# Minibinder mutants against a bacterial glyoxalase-like domain

The target is a glyoxalase-like domain from bacteria.

Target sequence: MKLTYTILYVNNVTDSVEFYQKAFGIKPRFIHESGDYAEMETGEVILAFCAHNLARNIIKKSYLKASRDQLIGSQISFEPHNLKEAYETALENGAKSVSPPEVKPWGWESAILMDLEGHIVEIAKEIEV

Starting binder sequence: SLPEEIAEALKEIGIPAKMILQVLAAHAAMRPEGDDEPTTHRFTFMEERKVLDVTIDEDGNILDWDLYEEPN

Predicted starting complex, target first:
């Protein structure tokens, strides 16, 4: 079994694509012309965005949307080249801080953010202690 | 089959077809009742500079497709 896709259900796909590109430097792979589905260039596991209306037609069930007012129980994690710069860039482009950069005794630095719609995004990097 | 042909063409440029095919089927299901005209769906691949057009009927059956270089 191999993980192939992580799909975030979002209110606005185009806004999410732009946010992830500006905030984290992640480029789009493609966008459907209706603007309701997109995939990002994230290596072996594809990060995708799916508009709520389209997602409901795919899974045929209701679900609770992500919200900035209350965290939901999932996260994605990225490894930046420079964690502090990535954190500041994300805030400048509309991310909300959940936990600021913290250096761990075992040689990692980590910060936790919310994206535009309240999905949890961690950035973390191994550093020399 | 046309879905298999699309998947093979996308594989040659390194693009998985699964979600593209699922998105096409979902769009067919989202059509208003009584709307039976074929629709063409466009996917633009940024890095590859290619465009996929897929025409589907009201039931989501693929009628035609084309994968071509993005116009300048």
């Amino acid at each position: 079994m191999k993980l192939t896709y992580t799909i975030l259900y979002v209110n606005n796909v185009t806004d999410s694509v732009e946010f992830y590109q500006k905030a984290f430097g992640i480029k789009p792979r493609f966008i459907h012309e209706s603007g309701d589905y997109a995939e990002m260039e994230t290596g072996e596991v594809i990060l995708a965005f799916c508009a709520h209306n389209l997602a409901r037609n795919i899974i045929k069930k209701s679900y609770l949307k992500a919200s900035r007012d209350q965290l939901i129980g999932s996260q994605i994690s990225f490894e930046p080249h420079n964690l502090k710069e990535a954190y500041e860039t994300a805030l400048e482009n509309g991310a909300k801080s959940v936990s600021p950069p913290e250096v761990k005794p075992w040689g990692w630095e980590s910060a936790i953010l919310m994206d535009l719609e309240g999905h949890i995004v961690e950035i973390a990097k191994e550093i020399e202690v | 089959s046309l879905p298999e042909e699309i998947a093979e063409a996308l594989k040659e440029i390194g693009i998985p077809a699964k979600m593209i095919l699922q998105v096409l089927a979902a769009h067919a299901a989202m059509r208003p009742e009584g709307d039976d005209e074929p629709t063409t769906h466009r996917f633009t691949f940024m890095e590859e500079r290619k465009v996929l057009d897929v025409t589907i009927d009201e039931d989501g059956n693929i009628l035609d497709w084309d994968l071509y270089e993005e116009p300048n």

All structures and binding effects described here are computed, and none has been measured.

## The binder's first strand and its neighbours

The first mutant of the binder is V23→E + H41→L + F43→M, and its predicted effect is strongly negative. No reliable complex emerges. In the starting design, V23 on helix 2 rests against target Y37 and L54. On strand 1, H41 hydrogen-bonds to target H32, and F43 lies against target F30 and H32. A charge in a nonpolar site, a lost hydrogen bond and a lost ring could each contribute. The starting design remains the incumbent, the best so far and the basis of the next mutant.

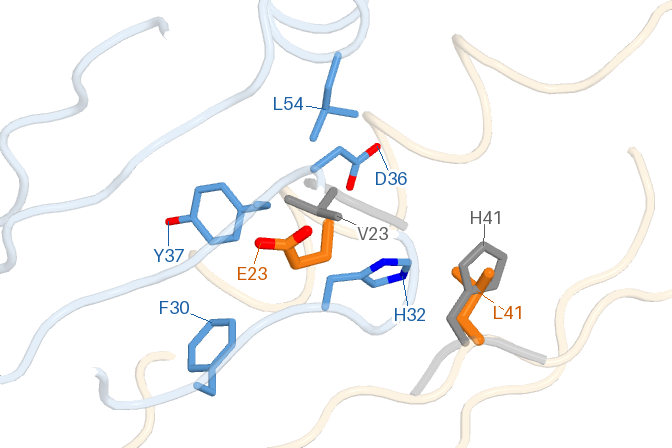
V23→E and H41→L laid onto the earlier pose near target H32, Y37 and L54, with old side chains gray, new ones orange and target residues blue. Each close-up shows one of several predicted models, with close polar atoms joined by dashes; the text counts only contacts that most of the models share.

For F43→T + M46→D, the predicted effect is also strongly negative, and the binder's placement becomes uncertain. Threonine is probably too short to cover target F30 and H32 as F43 does. Aspartate brings charge to the loop after strand 1, where M46 meets the nonpolar target residues P28 and I31.

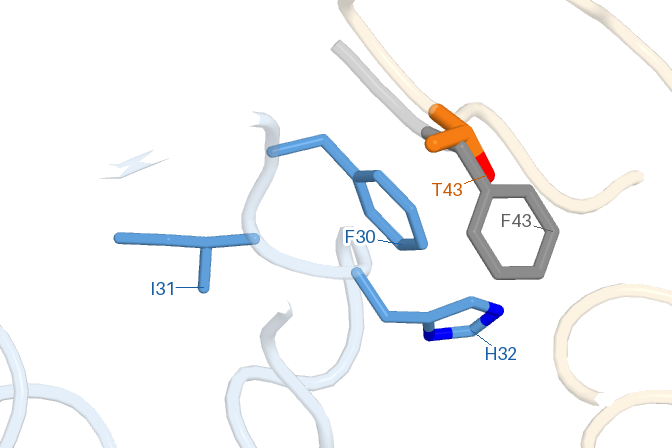
F43→T beside target F30, I31 and H32.

M46→Q + E47→K has a large negative predicted effect, leaving no dependable binding geometry. Glutamine could in principle keep the backbone hydrogen bond from M46 to target R29, but it is a more polar partner for target P28 and I31. The binder's E47 only grazes target R29 and E41, and any attraction between the new lysine and E41 is insufficient to rescue the mutant.

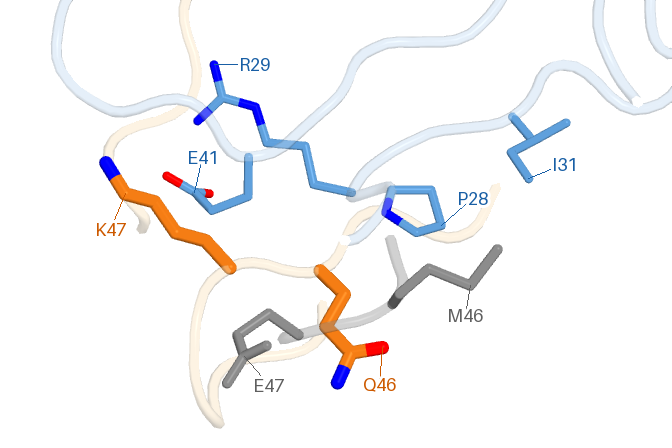
M46→Q and E47→K near target P28, R29, I31 and E41.

## Helix 2 and the loop before it

With M19→L + F45→L, the predicted effect is sharply negative. Although both mutations preserve hydrophobicity, the complex cannot be modelled with confidence. In the incumbent, M19 on helix 2 reaches target Y5, I7 and Y37, while F45 on strand 1 touches target F30. Branched leucine may fit poorly where flexible methionine sits, but the loss of the ring at 45 could also matter.

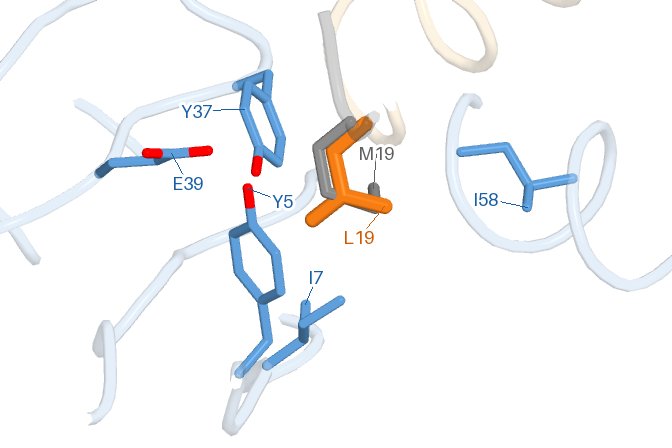
M19→L among target Y5, I7 and Y37.

P16→S + K18→R + K50→R gives a negative predicted effect. Loop residue 16 gives up its contact with target I46 and just brushes target Y5. R18, on helix 2, keeps the lysine's contact with Y5 and adds a hydrogen bond to target T4. Position 50, on strand 2, has no lasting contact in either form. The extra hydrogen bond is thus not enough to improve this combination.

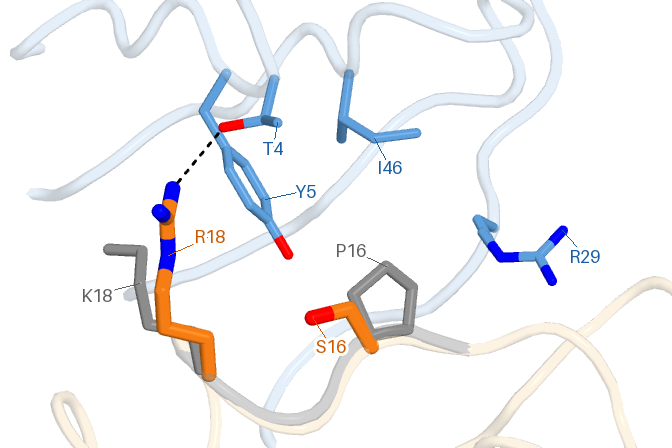
K18→R and P16→S near target T4, Y5 and I46.

The predicted effect of P16→S + M19→L + M30→Q is strongly negative, with no trustworthy docking arrangement. The mutant alters the residue facing target I46 and the methionine facing target Y5, I7 and Y37. It also puts a polar amide on helix 2 where M30 covers target L54 and N57. M19→L recurs here, which raises suspicion without isolating it.

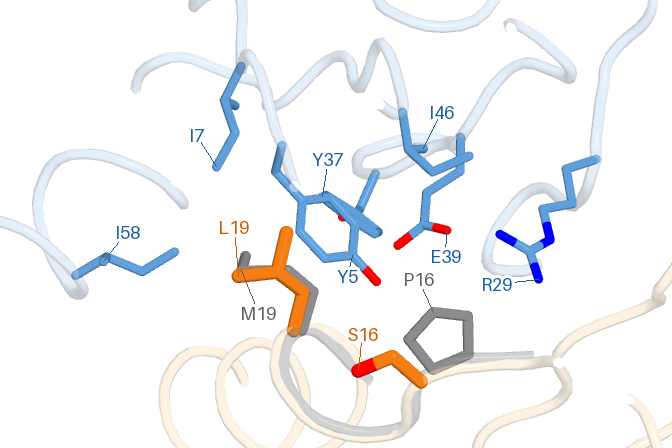
M19→L and P16→S with target Y5, I7, Y37 and I46.

Next comes I20→T + A29→G + E48→G, whose predicted effect is heavily negative. The binder no longer settles convincingly on the target. Threonine offers target F30 less nonpolar surface than I20 does, and glycine may loosen helix 2 at A29, which only skims target N57. Removing loop residue E48 eliminates a like-charge encounter with target E41, but any benefit is outweighed.

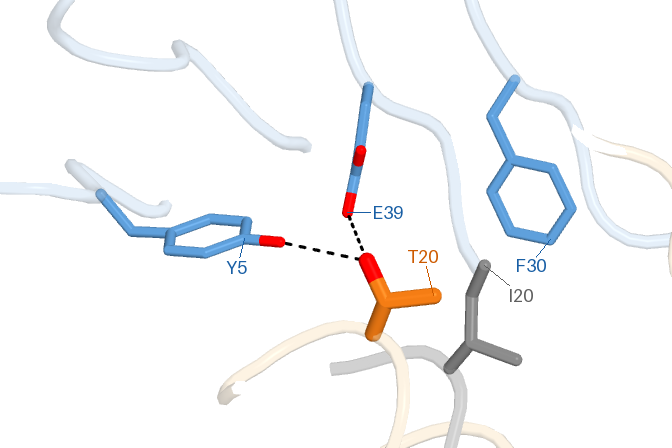
I20→T near target Y5, F30 and E39.

## Helix and strand contacts around target F30

M30→L + R42→Q + F45→K is neutral in its predicted effect, and the incumbent stays. L30 retains target L54 and N57 and also reaches N53. Q42, on strand 1, preserves the backbone pairing with target E33 and adds a further hydrogen bond there. K45 still lies against target F30, presumably through its aliphatic stem, so a ring at 45 is dispensable in this setting. Binder L10 and I15 also meet F30, and E48 no longer sits close to target E41, yet these changes bring no net gain.

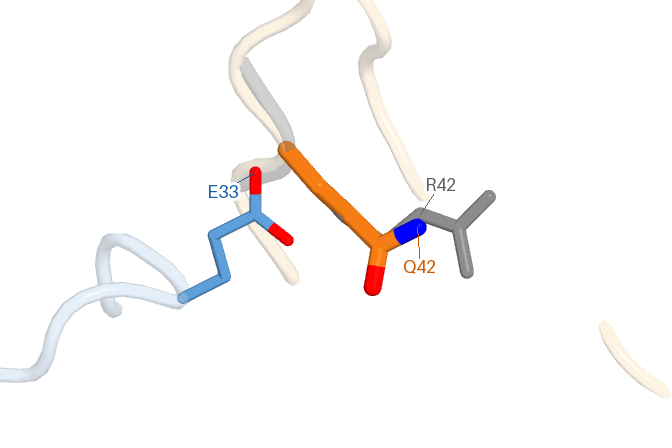
R42→Q next to target E33.

For P16→S + M19→P, the prediction is a large negative effect, without a credible bound structure. Proline lacks the amide hydrogen used in helical hydrogen bonding and is much shorter than methionine. It may therefore distort helix 2 and leave the site at target Y5, I7 and Y37 underfilled, while serine replaces the proline that touches target I46.

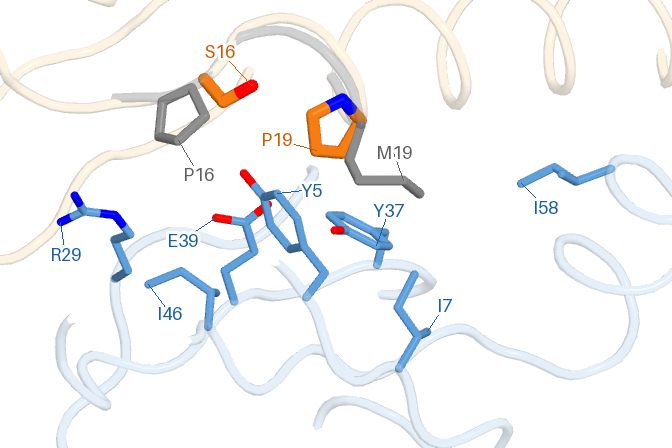
M19→P and P16→S near target Y5, I7, Y37 and I46.

P16→T + F43→Y + E48→T has a positive predicted effect and becomes the incumbent. T16 leans on target Y5 in place of I46. Y43 keeps an aromatic ring against target F30 and H32. T48 makes no persistent contact, which removes the acid that sat near target E41. Relief of repulsion with the aromatic contact intact is a plausible explanation, though no mutation is tested alone.

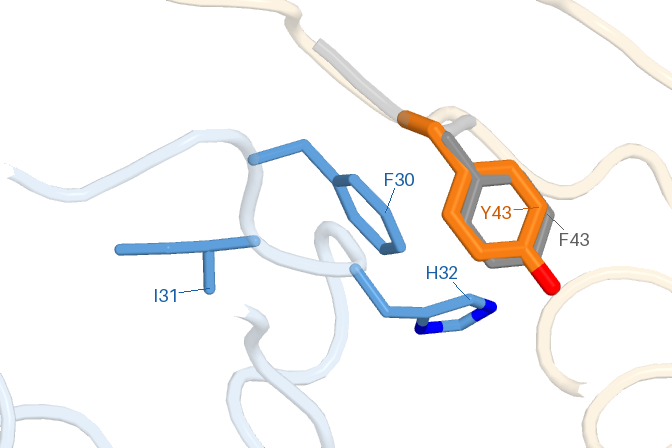
F43→Y against target F30, I31 and H32.

From this new incumbent, M19→P + Y43→F + M46→Y produces a strongly negative predicted effect. P19 still touches target Y5 and Y37 but misses I7, and binder K18 loses Y5. F43 keeps the same partners as the tyrosine. Y46 contacts target P28, F30 and I31 and retains the backbone bond to R29. New backbone hydrogen bonds, from binder G14 to target R29 and binder T44 to target I31, do not compensate. The proline is a likely liability, so the mutant says little about rings at 46.

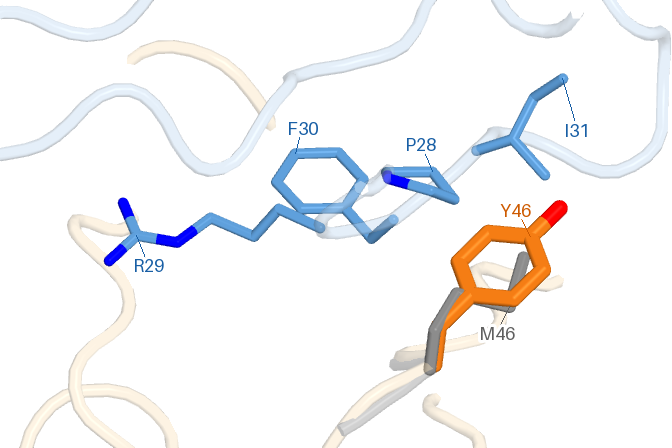
M46→Y beside target P28, R29, F30 and I31.

## The rim of the interface

I15→D + K18→E + E47→K is strongly negative in predicted effect. In the loop before helix 2, D15 replaces isoleucine's contact with target R29 by a salt bridge, but it also comes close to the acidic target E39. E18 hardly reaches target Y5, and binder V23 loses target H32. K47 removes a like-charge pairing with target E41 while making only a glancing contact. The salt bridge appears to be poor compensation for lost packing and a new repulsion.

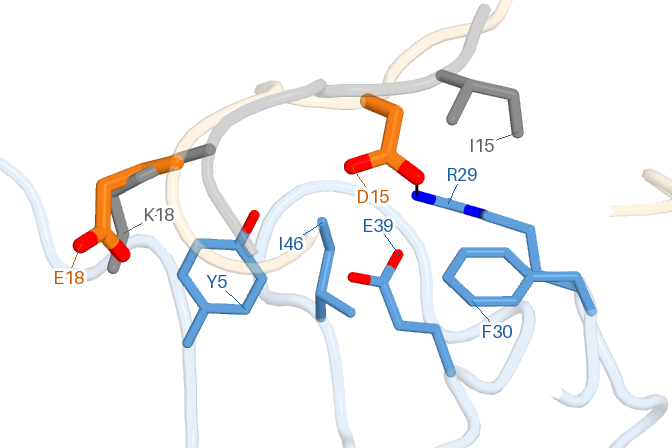
I15→D and K18→E near target Y5, R29 and E39.

With I15→V + I20→L + R42→E, the predicted effect is again very negative, and the binding mode is unresolved. The first two mutations are conservative, but they reshape the contacts with target R29 and F30, respectively. The third places an acid where the binder's strand pairs with target E33, so repulsion is a reasonable suspect.

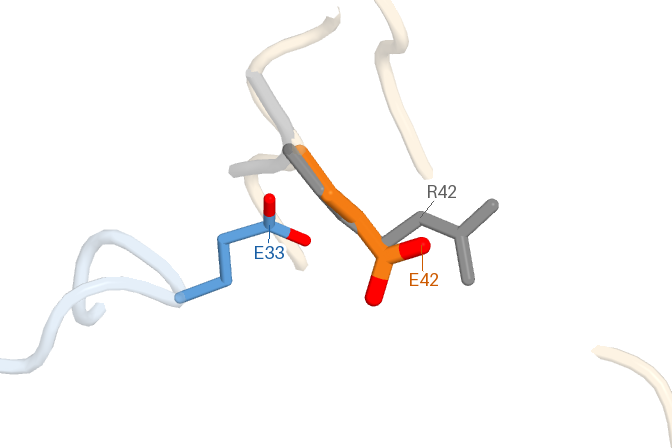
R42→E beside target E33.

The predicted effect of A25→D + A29→L + E47→G is positive, and all three mutations pass into the incumbent. Position 25 on helix 2 stays clear of the target. L29 lightly touches target N57 and K60, and nearby binder A26 gains contact with N57. G47 removes the acid near target E41, although binder M46 loses target I31. Better seating of the helix or reduced repulsion may contribute, but these small contact changes do not settle the cause.

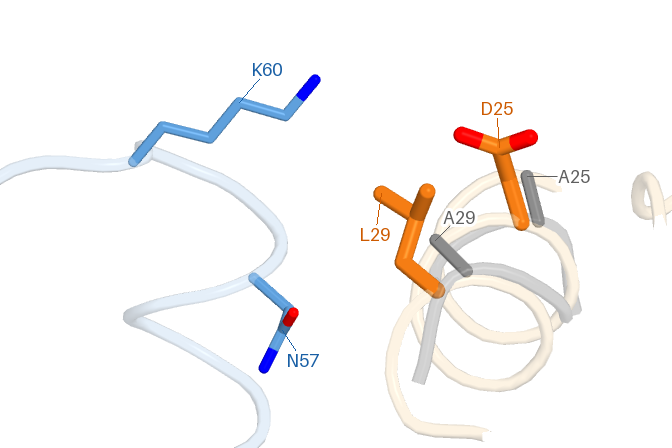
A29→L and A25→D with target N57 and K60.

## Contacts along the target's sheet

V23→F + H27→I carries a large negative predicted effect and yields no well-defined complex. V23 sits among target H32, Y37 and L54, where phenylalanine may be too bulky. One helical turn away, H27 touches target H32 and hydrogen-bonds to target D36, a bond that an isoleucine side chain cannot make.

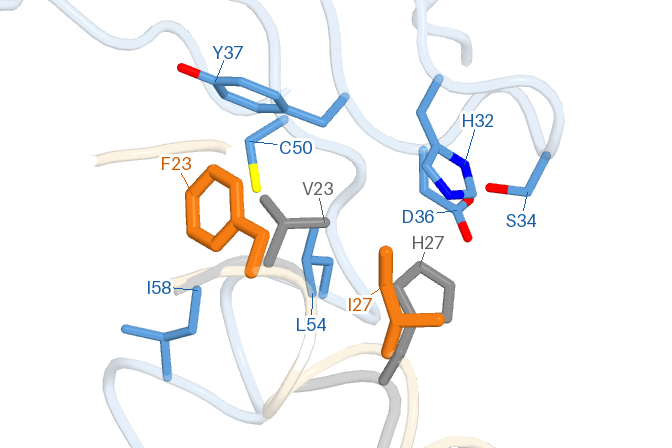
V23→F and H27→I among target H32, D36, Y37 and L54.

For M19→I + R42→M, the predicted effect is strongly negative, with the binder's position left in doubt. Isoleucine joins leucine and proline as replacements for M19 seen only in poorer mutants, suggesting that target Y5, I7 and Y37 suit a long, unbranched chain. Methionine at 42 also removes a polar side chain beside target E33, so the cause remains ambiguous.

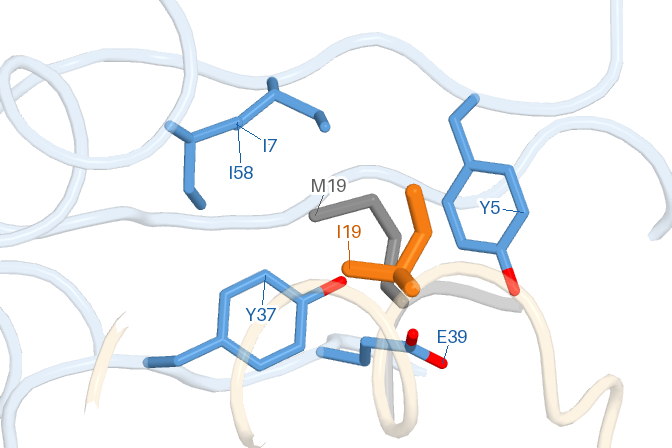
M19→I near target Y5, I7 and Y37.

M46→F + G47→E gives a positive predicted effect and takes over as the incumbent. F46 keeps methionine's contacts with target P28 and R29, including the backbone hydrogen bond, and extends to F30 and I31. The broader nonpolar contact is the likeliest source of the gain. E47 restores the starting residue and its like-charge approach to target E41, showing that this repulsion is tolerable here.

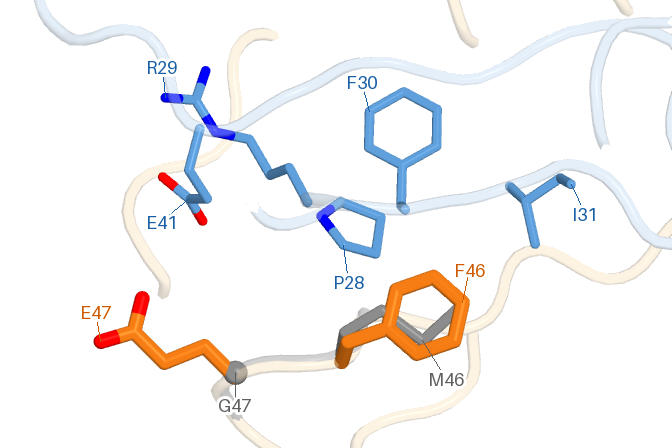
M46→F and G47→E with target P28, R29, F30, I31 and E41.

The mutant I15→W + Q22→K + V23→W has a strongly negative predicted effect, and no arrangement of the two chains is convincing. Tryptophan may crowd both the site of I15, against target R29 and F30, and that of V23, among target H32, Y37 and L54. Lysine adds charge where Q22 on helix 2 rests on the nonpolar target I58.

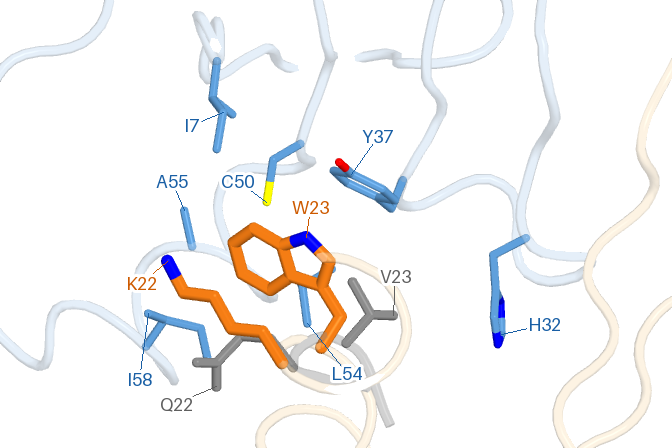
V23→W and Q22→K near target H32, Y37, L54 and I58.

With H41→Y + R42→Y, the predicted effect is strongly negative. Y41 loses histidine's hydrogen bond to target H32 and makes only faint contact. Y42 still touches target E33, but its hydrogen bonds there disappear, as does the backbone pairing of binder T44 with target I31. Binder Y43 gains a hydrogen bond to H32 and M19 gains one to target Y5, without restoring the balance. The paired tyrosines appear to pull the binder's strand away from its partner.

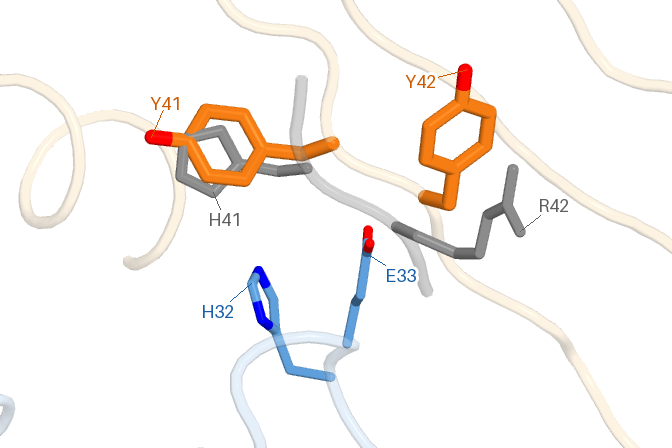
R42→Y and H41→Y beside target H32 and E33.

## The assembled interface

The best design is the incumbent produced by M46→F + G47→E. It differs from the start by P16→T + A25→D + A29→L + F43→Y + M46→F + E48→T. Its interface is modelled with confidence, and its overall predicted effect relative to the start is strongly positive.

Final binder sequence: SLPEEIAEALKEIGITAKMILQVLDAHALMRPEGDDEPTTHRYTFFETRKVLDVTIDEDGNILDWDLYEEPN

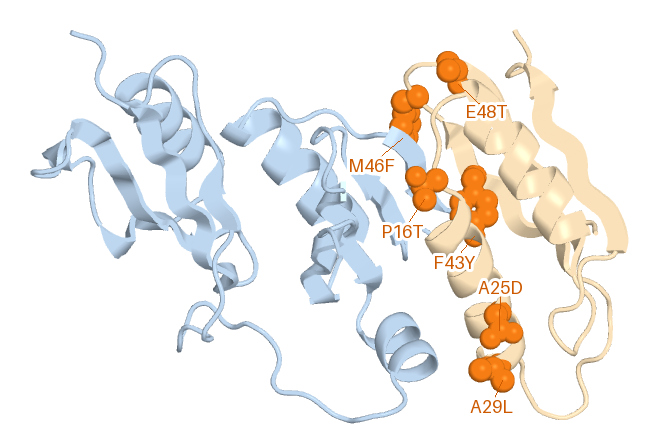
The final complex, with the target pale blue, the binder pale orange and side chains that differ from the start as orange spheres.

The predictions favor a binder that lays a helix across the target's nonpolar surface and pairs a strand with target R29 to E33. Because every mutant combines mutations, the preferences at single positions are inferences.

On the helix side, they favor methionine at 19 for target Y5, I7 and Y37, a compact valine at 23 for H32, Y37 and L54, and histidine at 27 to hydrogen-bond with D36. Isoleucines at 15 and 20 cover target F30, K18 meets Y5, and Q22 and A26 meet I58. Methionine or leucine at 30 suits target L54 and N57.

On the strand side, they favor histidine at 41 and an aromatic ring at 43 around target H32, with backbone hydrogen bonds from binder positions 42, 44 and 46. Arginine or glutamine at 42 is compatible with target E33, position 45 accepts phenylalanine or lysine, and phenylalanine at 46 covers target P28 to I31.

The predictions argue against branched residues or proline at 19, bulk or charge at 23, acids at 15 and 42, polar residues at 46, and tyrosines together at 41 and 42. An added salt bridge or hydrogen bond is not expected to make up for disturbed packing or strand pairing.